# Designing a minibinder against a Tissierellia zinc ribbon protein

A proline set in a strand marks this site on a zinc ribbon family protein from Tissierellia. Hydrophobic side chains and exposed backbone lie around it, and a 70-residue helical minibinder is modelled against them. All structures and outcomes here are computed, and none has been measured experimentally.

Target: MSFFNIYVERENMDFYQPILCSFCGKYGRYEAYIEYHVLRFFCIPLFIVKKKFFAVSTCCNNVYLIKNREKGFMIKRKQGHNVFLLEKDLELLTENDCHGTEAAL

Starting binder: DAEYVRLRRENQVLMLEYVRREAERRGMGSLREANAEYERRMAAYADGAVSAETLRRSIRELRRDIRALQ

Modelled complex:
């Protein structure tokens, strides 16, 4: 089984949505990216087994899954200017602390 | 095309700024309430075939209203 593996590739989708962050109360924006989960044989990519869409808030670096796949595909297709991500479209995956120096440890 | 994208982004930024300032003026300090209002106002522009003229009008009104608040 070691000659087959899943490799994750990540690509920024050039998405911009201004937000007022509910966690820190500051202005920020969502930025979006896509993850490709690629099955490989040795070093040869065979095919993509899964695509996931994510949003990251710039103020707190919180990571959200974009549950609404249609909106994810619209953003990927460069139609992100017609997309507005609602709170119900997102699932929080990683909550980061906005602490500065101590968080660096 | 590029102009339309610019108008949509500007409308979003101004809408958020207006909602924030109005929430501060009213003393309605809940971030949740401000975000709910932002989402509600943006629903008219989400997934929409909204015309550039509608966006230009909204932008003009938002700029006027923001100026009037501060």
């Amino acid at each position: 089984m070691s000659f087959f593996n899943i490799y994750v590739e990540r690509e920024n989708m050039d998405f911009y949505q201004p937000i007022l962050c509910s966690f820190c109360g500051k202005y920020g924006r969502y930025e979006a990216y896509i993850e490709y989960h690629v099955l490989r044989f040795f070093c040869i990519p065979l095919f993509i087994v899964k695509k996931k869409f994510f949003a990251v808030s710039t103020c707190c670096n919180n990571v959200y899954l974009i549950k609404n796949r249609e909106k994810g595909f619209m953003i990927k297709r460069k139609q992100g200017h017609n997309v507005f991500l609602l709170e119900k479209d997102l699932e929080l995956l990683t909550e980061n602390d906005c602490h500065g120096t101590e968080a660096a440890l | 095309d590029a102009e339309y994208v610019r108008l949509r982004r500007e409308n979003q930024v101004l809408m958020l700024e207006y909602v924030r300032r109005e929430a501060e003026r009213r003393g309605m300090g809940s971030l949740r309430e401000a975000n709910a209002e932002y989402e509600r106002r943006m629903a008219a522009y989400a997934d929409g075939a909204v015309s550039a003229e509608t966006l230009r009008r909204s932008i003009r009104e938002l700029r006027r209203d923001i100026r009037a608040l501060q």

Each step changes the binder and is compared with the parent sequence, the best design up to that point.

## A46G + A49P

Evaluate A46G + A49P: better predicted binder, worse, or equivalent?

Result: Better, and both changes enter the parent sequence. In the binder's loop, P49 rests against target N82, where alanine had no lasting contact. G46 still grazes N82 but leaves target F84, and binder D47 gains a salt bridge to target K71. Flexible glycine and rigid proline may together reshape the loop.

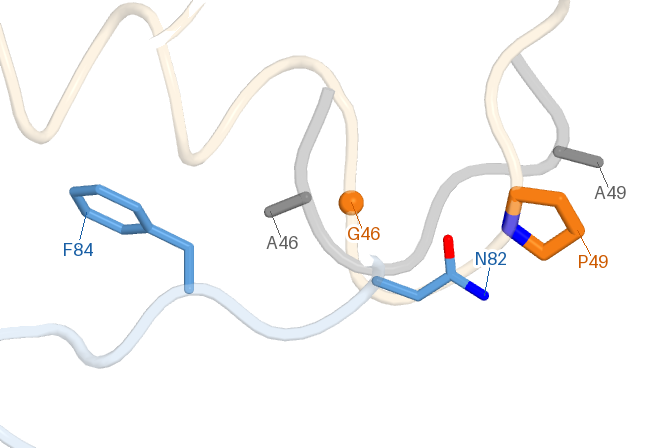
A46G + A49P near target N82 and F84, with old side chains gray, new ones orange and target residues blue. Dashes in these pictures mark polar contacts in a single prediction; the text counts only contacts that most of the models share.

## R8D + Y38W + D47E

Predicted gain, loss or no change from R8D + Y38W + D47E?

Result: A large loss, with no reliable placement of the binder. In the parent sequence, R8 in helix 1 hydrogen-bonds to target H81 and N82. Y38 in helix 2 lies against target P18 and F84 and hydrogen-bonds to the P18 backbone. Reversing a charge, removing that hydroxyl or lengthening D47 could each be responsible.

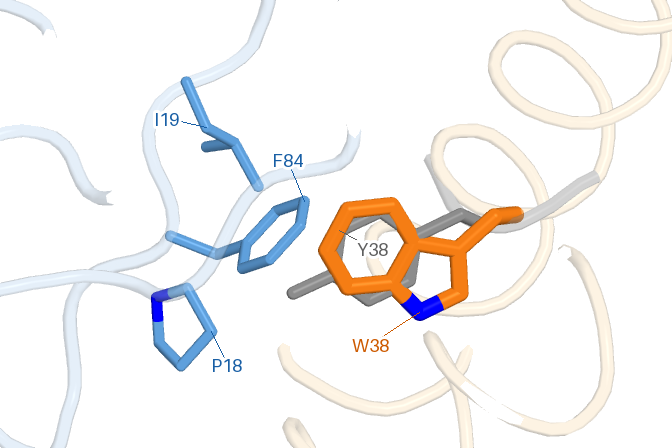
Y38W beside target P18, I19 and F84.

## E39D + G48R

With E39D + G48R, is predicted binding tightened or loosened?

Result: Much loosened, by the look of it, and the binding position becomes uncertain. E39 in helix 2 lies along target L86 and E87, hydrogen-bonding to the E87 backbone despite their like charges. Aspartate may fall short. Loop residue G48 shares a backbone hydrogen bond with target N82, so either change could matter.

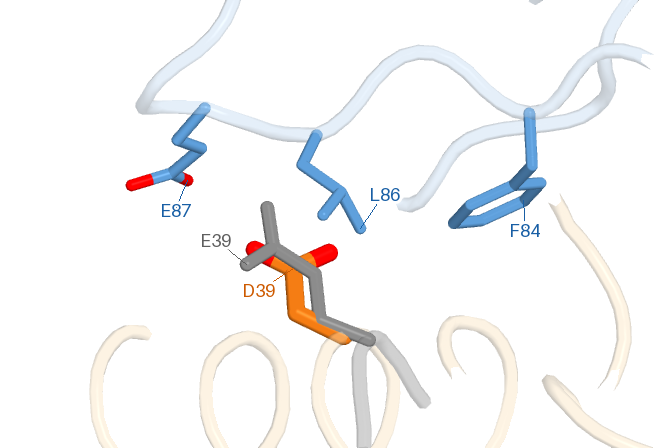
E39D beside target F84, L86 and E87.

## Y38A + E39D

Is Y38A + E39D a better predicted binder, a worse one, or equivalent?

Result: Far worse, with no dependable model of the complex. Alanine removes the ring that covers target P18 and F84, while aspartate shortens the reach toward target E87. Neighbouring supports on helix 2 probably weaken together.

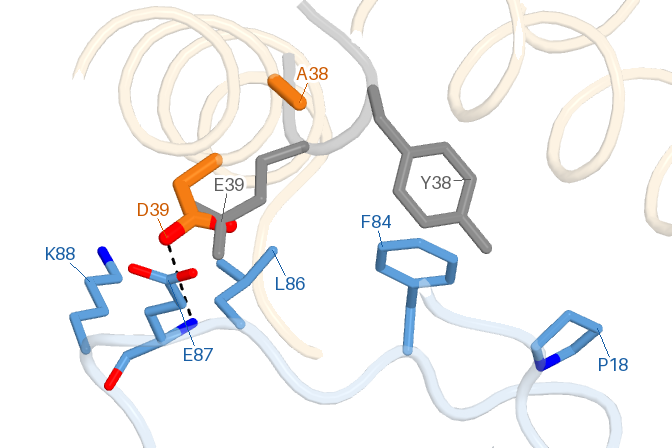
Y38A + E39D near target P18, F84, L86, E87 and K88.

## L16M

Gain, loss or no change in predicted binding from L16M?

Result: Loss. From helix 1, methionine meets the same target residues as leucine: P18, I19, L20 and Y27. The contacts alone do not explain the drop, though branched leucine may fit this hydrophobic patch more snugly than a flexible chain.

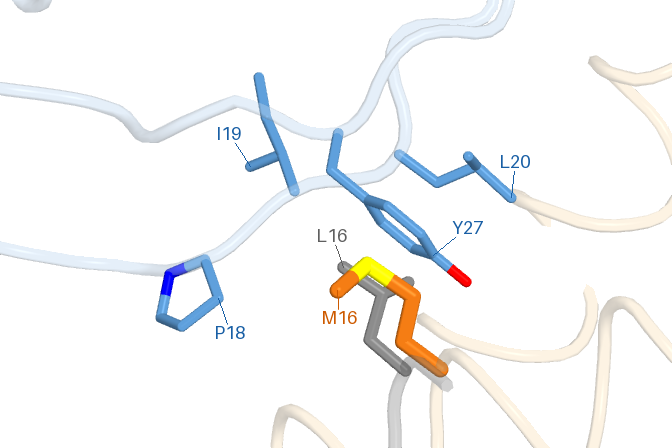
L16M against target P18, I19, L20 and Y27.

## M28R + Y38L + G46E

Does M28R + Y38L + G46E tighten or loosen modelled binding?

Result: It appears to loosen it greatly, leaving the binder's position unresolved. Of the loop residues, M28 has no persistent target contact and G46 only brushes target N82. Leucine at 38 cannot hydrogen-bond to target P18 through its side chain, making it a suspect, although the new charges may also interfere.

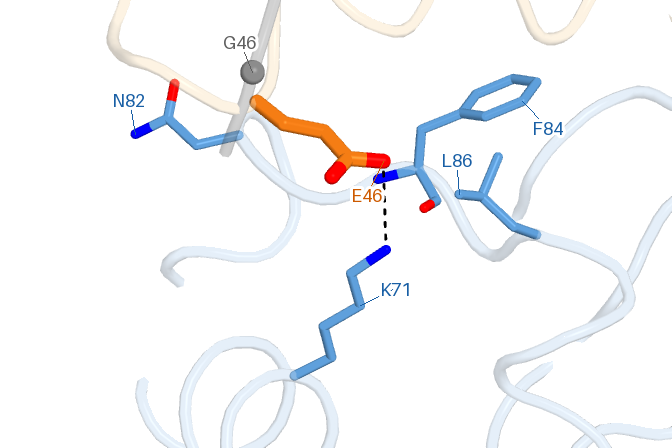
G46E near target K71, N82, F84 and L86.

## R8T + Q12W + L31Q

Evaluate R8T + Q12W + L31Q: better, worse or equivalent in prediction?

Result: Worse. W12 in helix 1 extends glutamine's contact with target P18 to F15, Q17 and F84, but T8 gives up arginine's hydrogen bonds to target H81 and N82. Q31 in helix 2 keeps leucine's contacts with target L20 and G25, while binder N35 loses its bond to the L20 backbone. Wider contact apparently fails to repay the lost bonds.

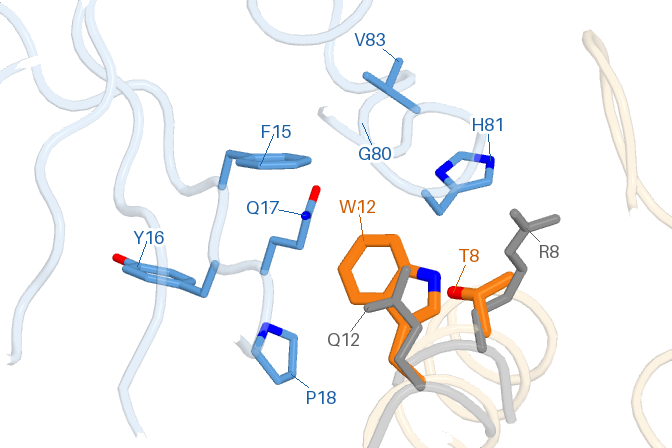
R8T + Q12W near target F15, Y16, Q17, P18, G80, H81 and V83.

## V5E + L31I + E39D

Is a gain, a loss or no change expected from V5E + L31I + E39D?

Result: A large loss, without a trustworthy binding arrangement. V5E puts charge where helix 1 meets target H81, and L31I shifts a branch point beside target L20. E39D again accompanies a steep drop, though never on its own.

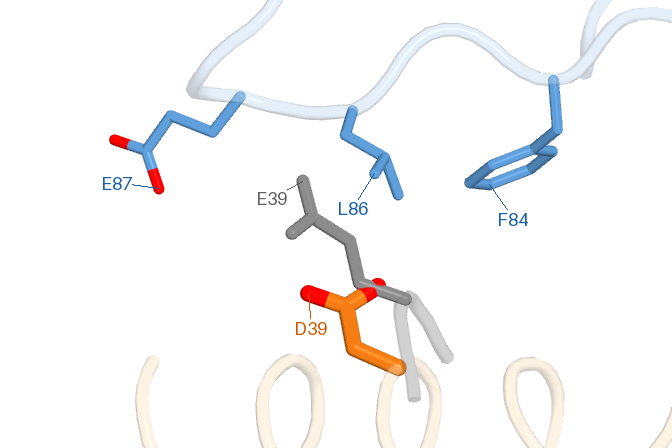
E39D near target F84, L86 and E87, with the variant superimposed on the earlier design's pose.

## E17D + D47I

With E17D + D47I, is predicted binding tightened or loosened?

Result: Loosened, it seems. D17 in helix 1 hydrogen-bonds to target Y27, which glutamate only skims. I47 lies against target E70, K71 and M74 but cannot form the salt bridge to K71. That charge pair is plausibly worth more than the new contacts.

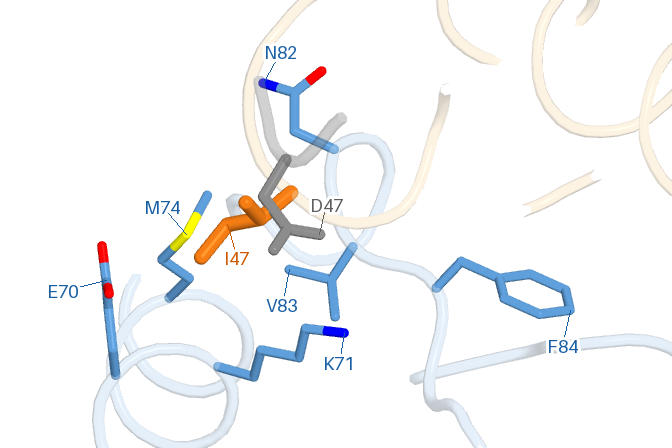
D47I among target E70, K71, M74, N82, V83 and F84.

## Q12H + Y38H

Is Q12H + Y38H a better predicted binder, a worse one, or equivalent?

Result: Far worse, and the binder cannot be placed with confidence. Both original residues touch target P18. Histidine at 38 keeps a ring but lacks tyrosine's reach, so it may miss the backbone hydrogen bond. The share due to Q12H is unknown.

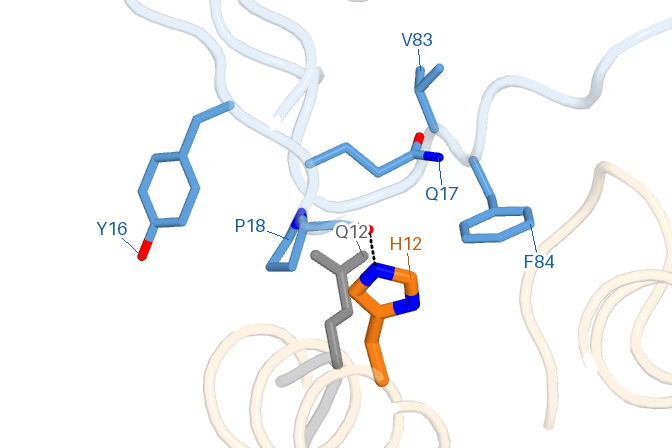
Q12H near target Y16, Q17, P18, V83 and F84.

## R8H + L16M + E17Y

Predicted gain, loss or no change from R8H + L16M + E17Y?

Result: A large loss. H8 keeps the bond to the target H81 backbone but drops the one to N82. M16 retains leucine's neighbours, and Y17 hardly meets target Y27. Binder R20 loses hold of Y27, and binder N35 loses its bond to target L20, suggesting a disturbance along the strands.

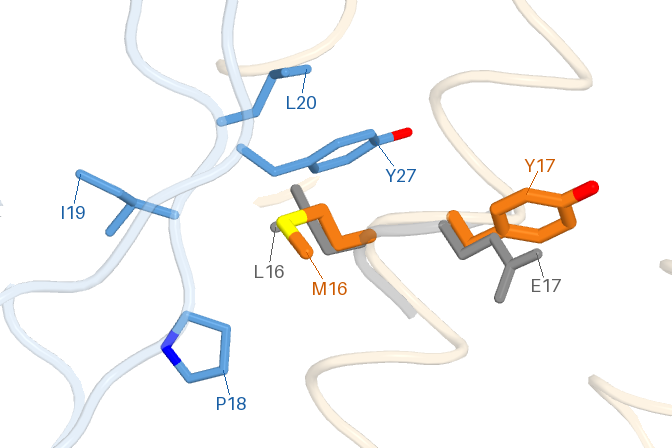
L16M + E17Y beside target P18, I19, L20 and Y27.

## S30A + G48R + A52E

Does S30A + G48R + A52E tighten or loosen modelled binding?

Result: It appears to tighten it, and all three join the parent sequence. Positions 30 (helix 2) and 52 (helix 3) have no lasting target contact before or after. R48 gives up glycine's backbone bond to target N82, but binder Y4 gains a hydrogen bond to N82 and binder R8 gains one to its backbone. R8's bond to target H81 and binder R20's to target Y27 lapse.

The closer hold on N82 may explain the gain. G48R is tolerated here, which casts further suspicion on its earlier partner, E39D.

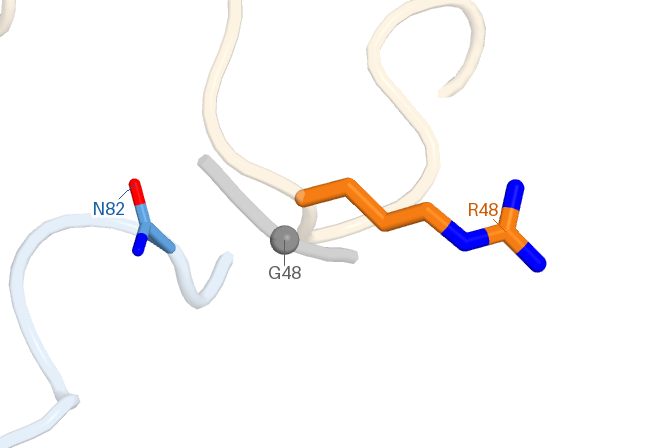
G48R beside target N82.

## P49I

Evaluate P49I: better predicted binder, worse, or equivalent?

Result: Far worse. Isoleucine loses proline's contact with target N82. Binder Y4 and R8 also lose their hydrogen bonds to N82, and R8 returns to target H81. Proline's ring probably holds the loop in a shape that supports this whole cluster.

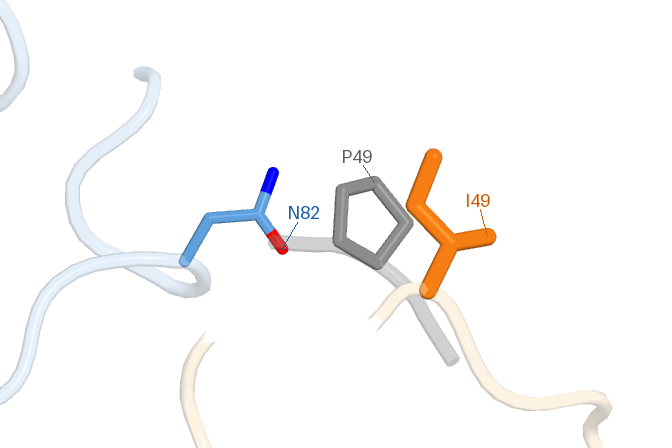
P49I beside target N82.

## R9I + E39M + P49L

Gain, loss or no change in predicted binding from R9I + E39M + P49L?

Result: A large loss, with no convincing placement. R9 in helix 1 lies against target Y16, E39 bonds to the target E87 backbone, and P49 meets target N82. The previous step makes the missing proline a likely contributor.

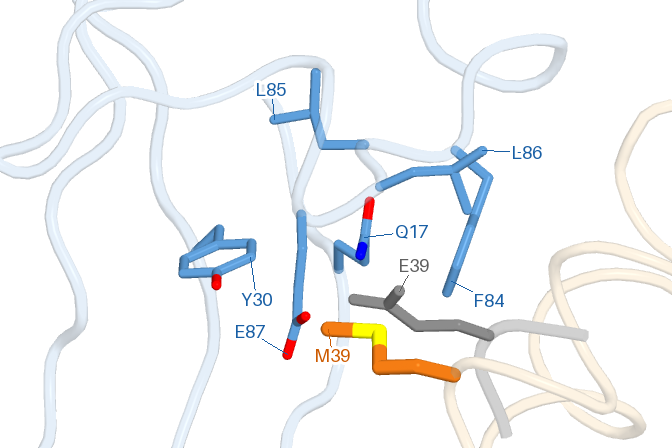
E39M near target Q17, Y30, F84, L85, L86 and E87.

## R8L + L16I + Y38V

With R8L + L16I + Y38V, is predicted binding tightened or loosened?

Result: Much loosened, by the look of it, and the modelled position is unreliable. The new side chains cannot reproduce R8's hydrogen bonds to target N82 or Y38's to target P18. Isoleucine also alters the shape offered to the patch around target I19. Their separate costs are unknown.

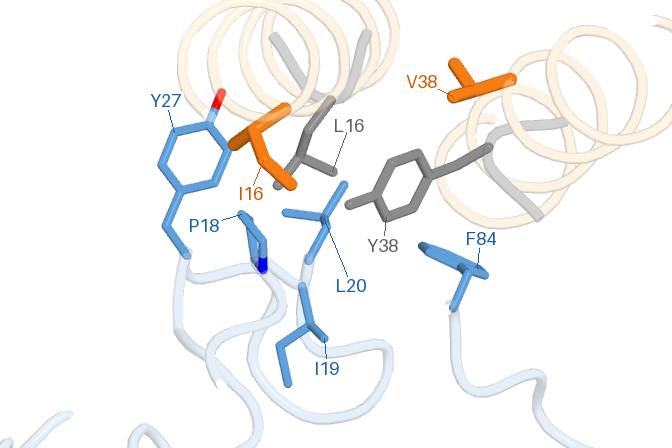
L16I + Y38V near target P18, I19, L20, Y27 and F84, with the variant overlaid on the earlier design's pose.

## E17R + E39M + P49I

Is E17R + E39M + P49I a better predicted binder, a worse one, or equivalent?

Result: Far worse. R17 only brushes target Y27 and L105. M39 keeps target F84 but loses L86 and E87, and the hydrogen bonds to target N82 vanish as with P49I alone. Neither removing the like-charge pairing with E87 nor a new salt bridge from binder R20 to target E102 rescues the design.

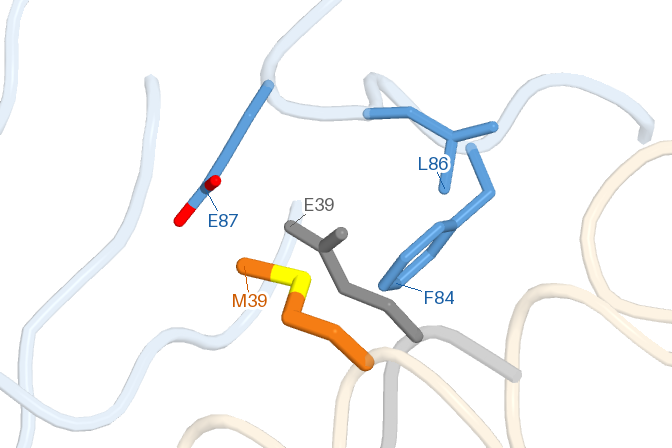
E39M beside target F84, L86 and E87.

## N11Q

Is a gain, a loss or no change expected from N11Q?

Result: Gain, and Q11 enters the parent sequence. Neither residue keeps contact with the target, so the contacts offer no explanation. Glutamine suits helices better than asparagine and may steady helix 1.

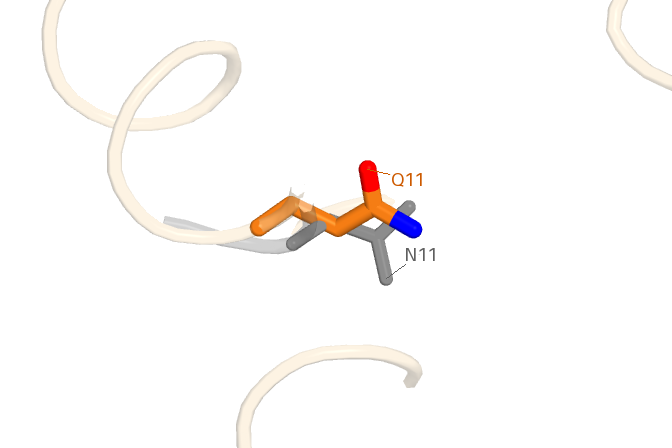
N11Q, with no target residue near enough to draw.

## D47S

Does D47S tighten or loosen modelled binding?

Result: It appears to loosen it greatly. D47 forms the salt bridge to target K71, lies against target V83 and hydrogen-bonds to the target F84 backbone. Serine only grazes this area, and binder Y38 stops resting on target P18. As with D47I, the missing carboxylate is the likely cause.

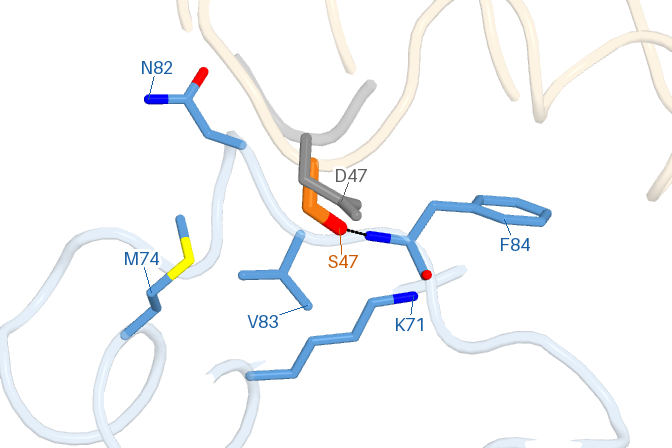
D47S among target K71, M74, N82, V83 and F84.

## What this target wants

The best design carries N11Q + S30A + A46G + G48R + A49P + A52E. It is predicted to bind far better than the start, with a confidently modelled interface.

Final binder: DAEYVRLRREQQVLMLEYVRREAERRGMGALREANAEYERRMAAYGDRPVSEETLRRSIRELRRDIRALQ

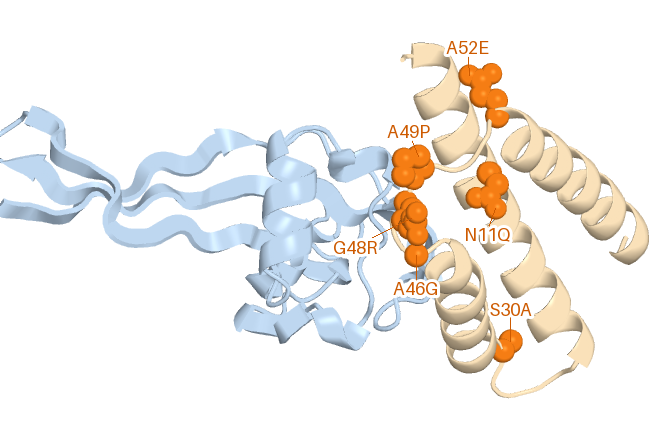
The final complex, with the target pale blue, the binder pale orange and side chains that differ from the start as orange spheres.

The predictions favor a binder loop with a short acid at 47 for target K71 and the F84 backbone, and proline at 49 against target N82. On the target's hydrophobic strand patch, they favor leucine over methionine at binder position 16. Single changes support all three choices, as they do glutamine at 11, away from the interface.

Evidence from combined changes favors keeping binder Y38 for target P18 and F84, E39 for the target E87 backbone, and R8 for target H81 and N82. Binder Y4, R20 and N35 add hydrogen bonds, and M42 covers target F84, though these positions are never varied.

The predictions argue against shortening E39, replacing Y38 or P49, and trading the salt bridge or hydrogen bonds for extra hydrophobic contact.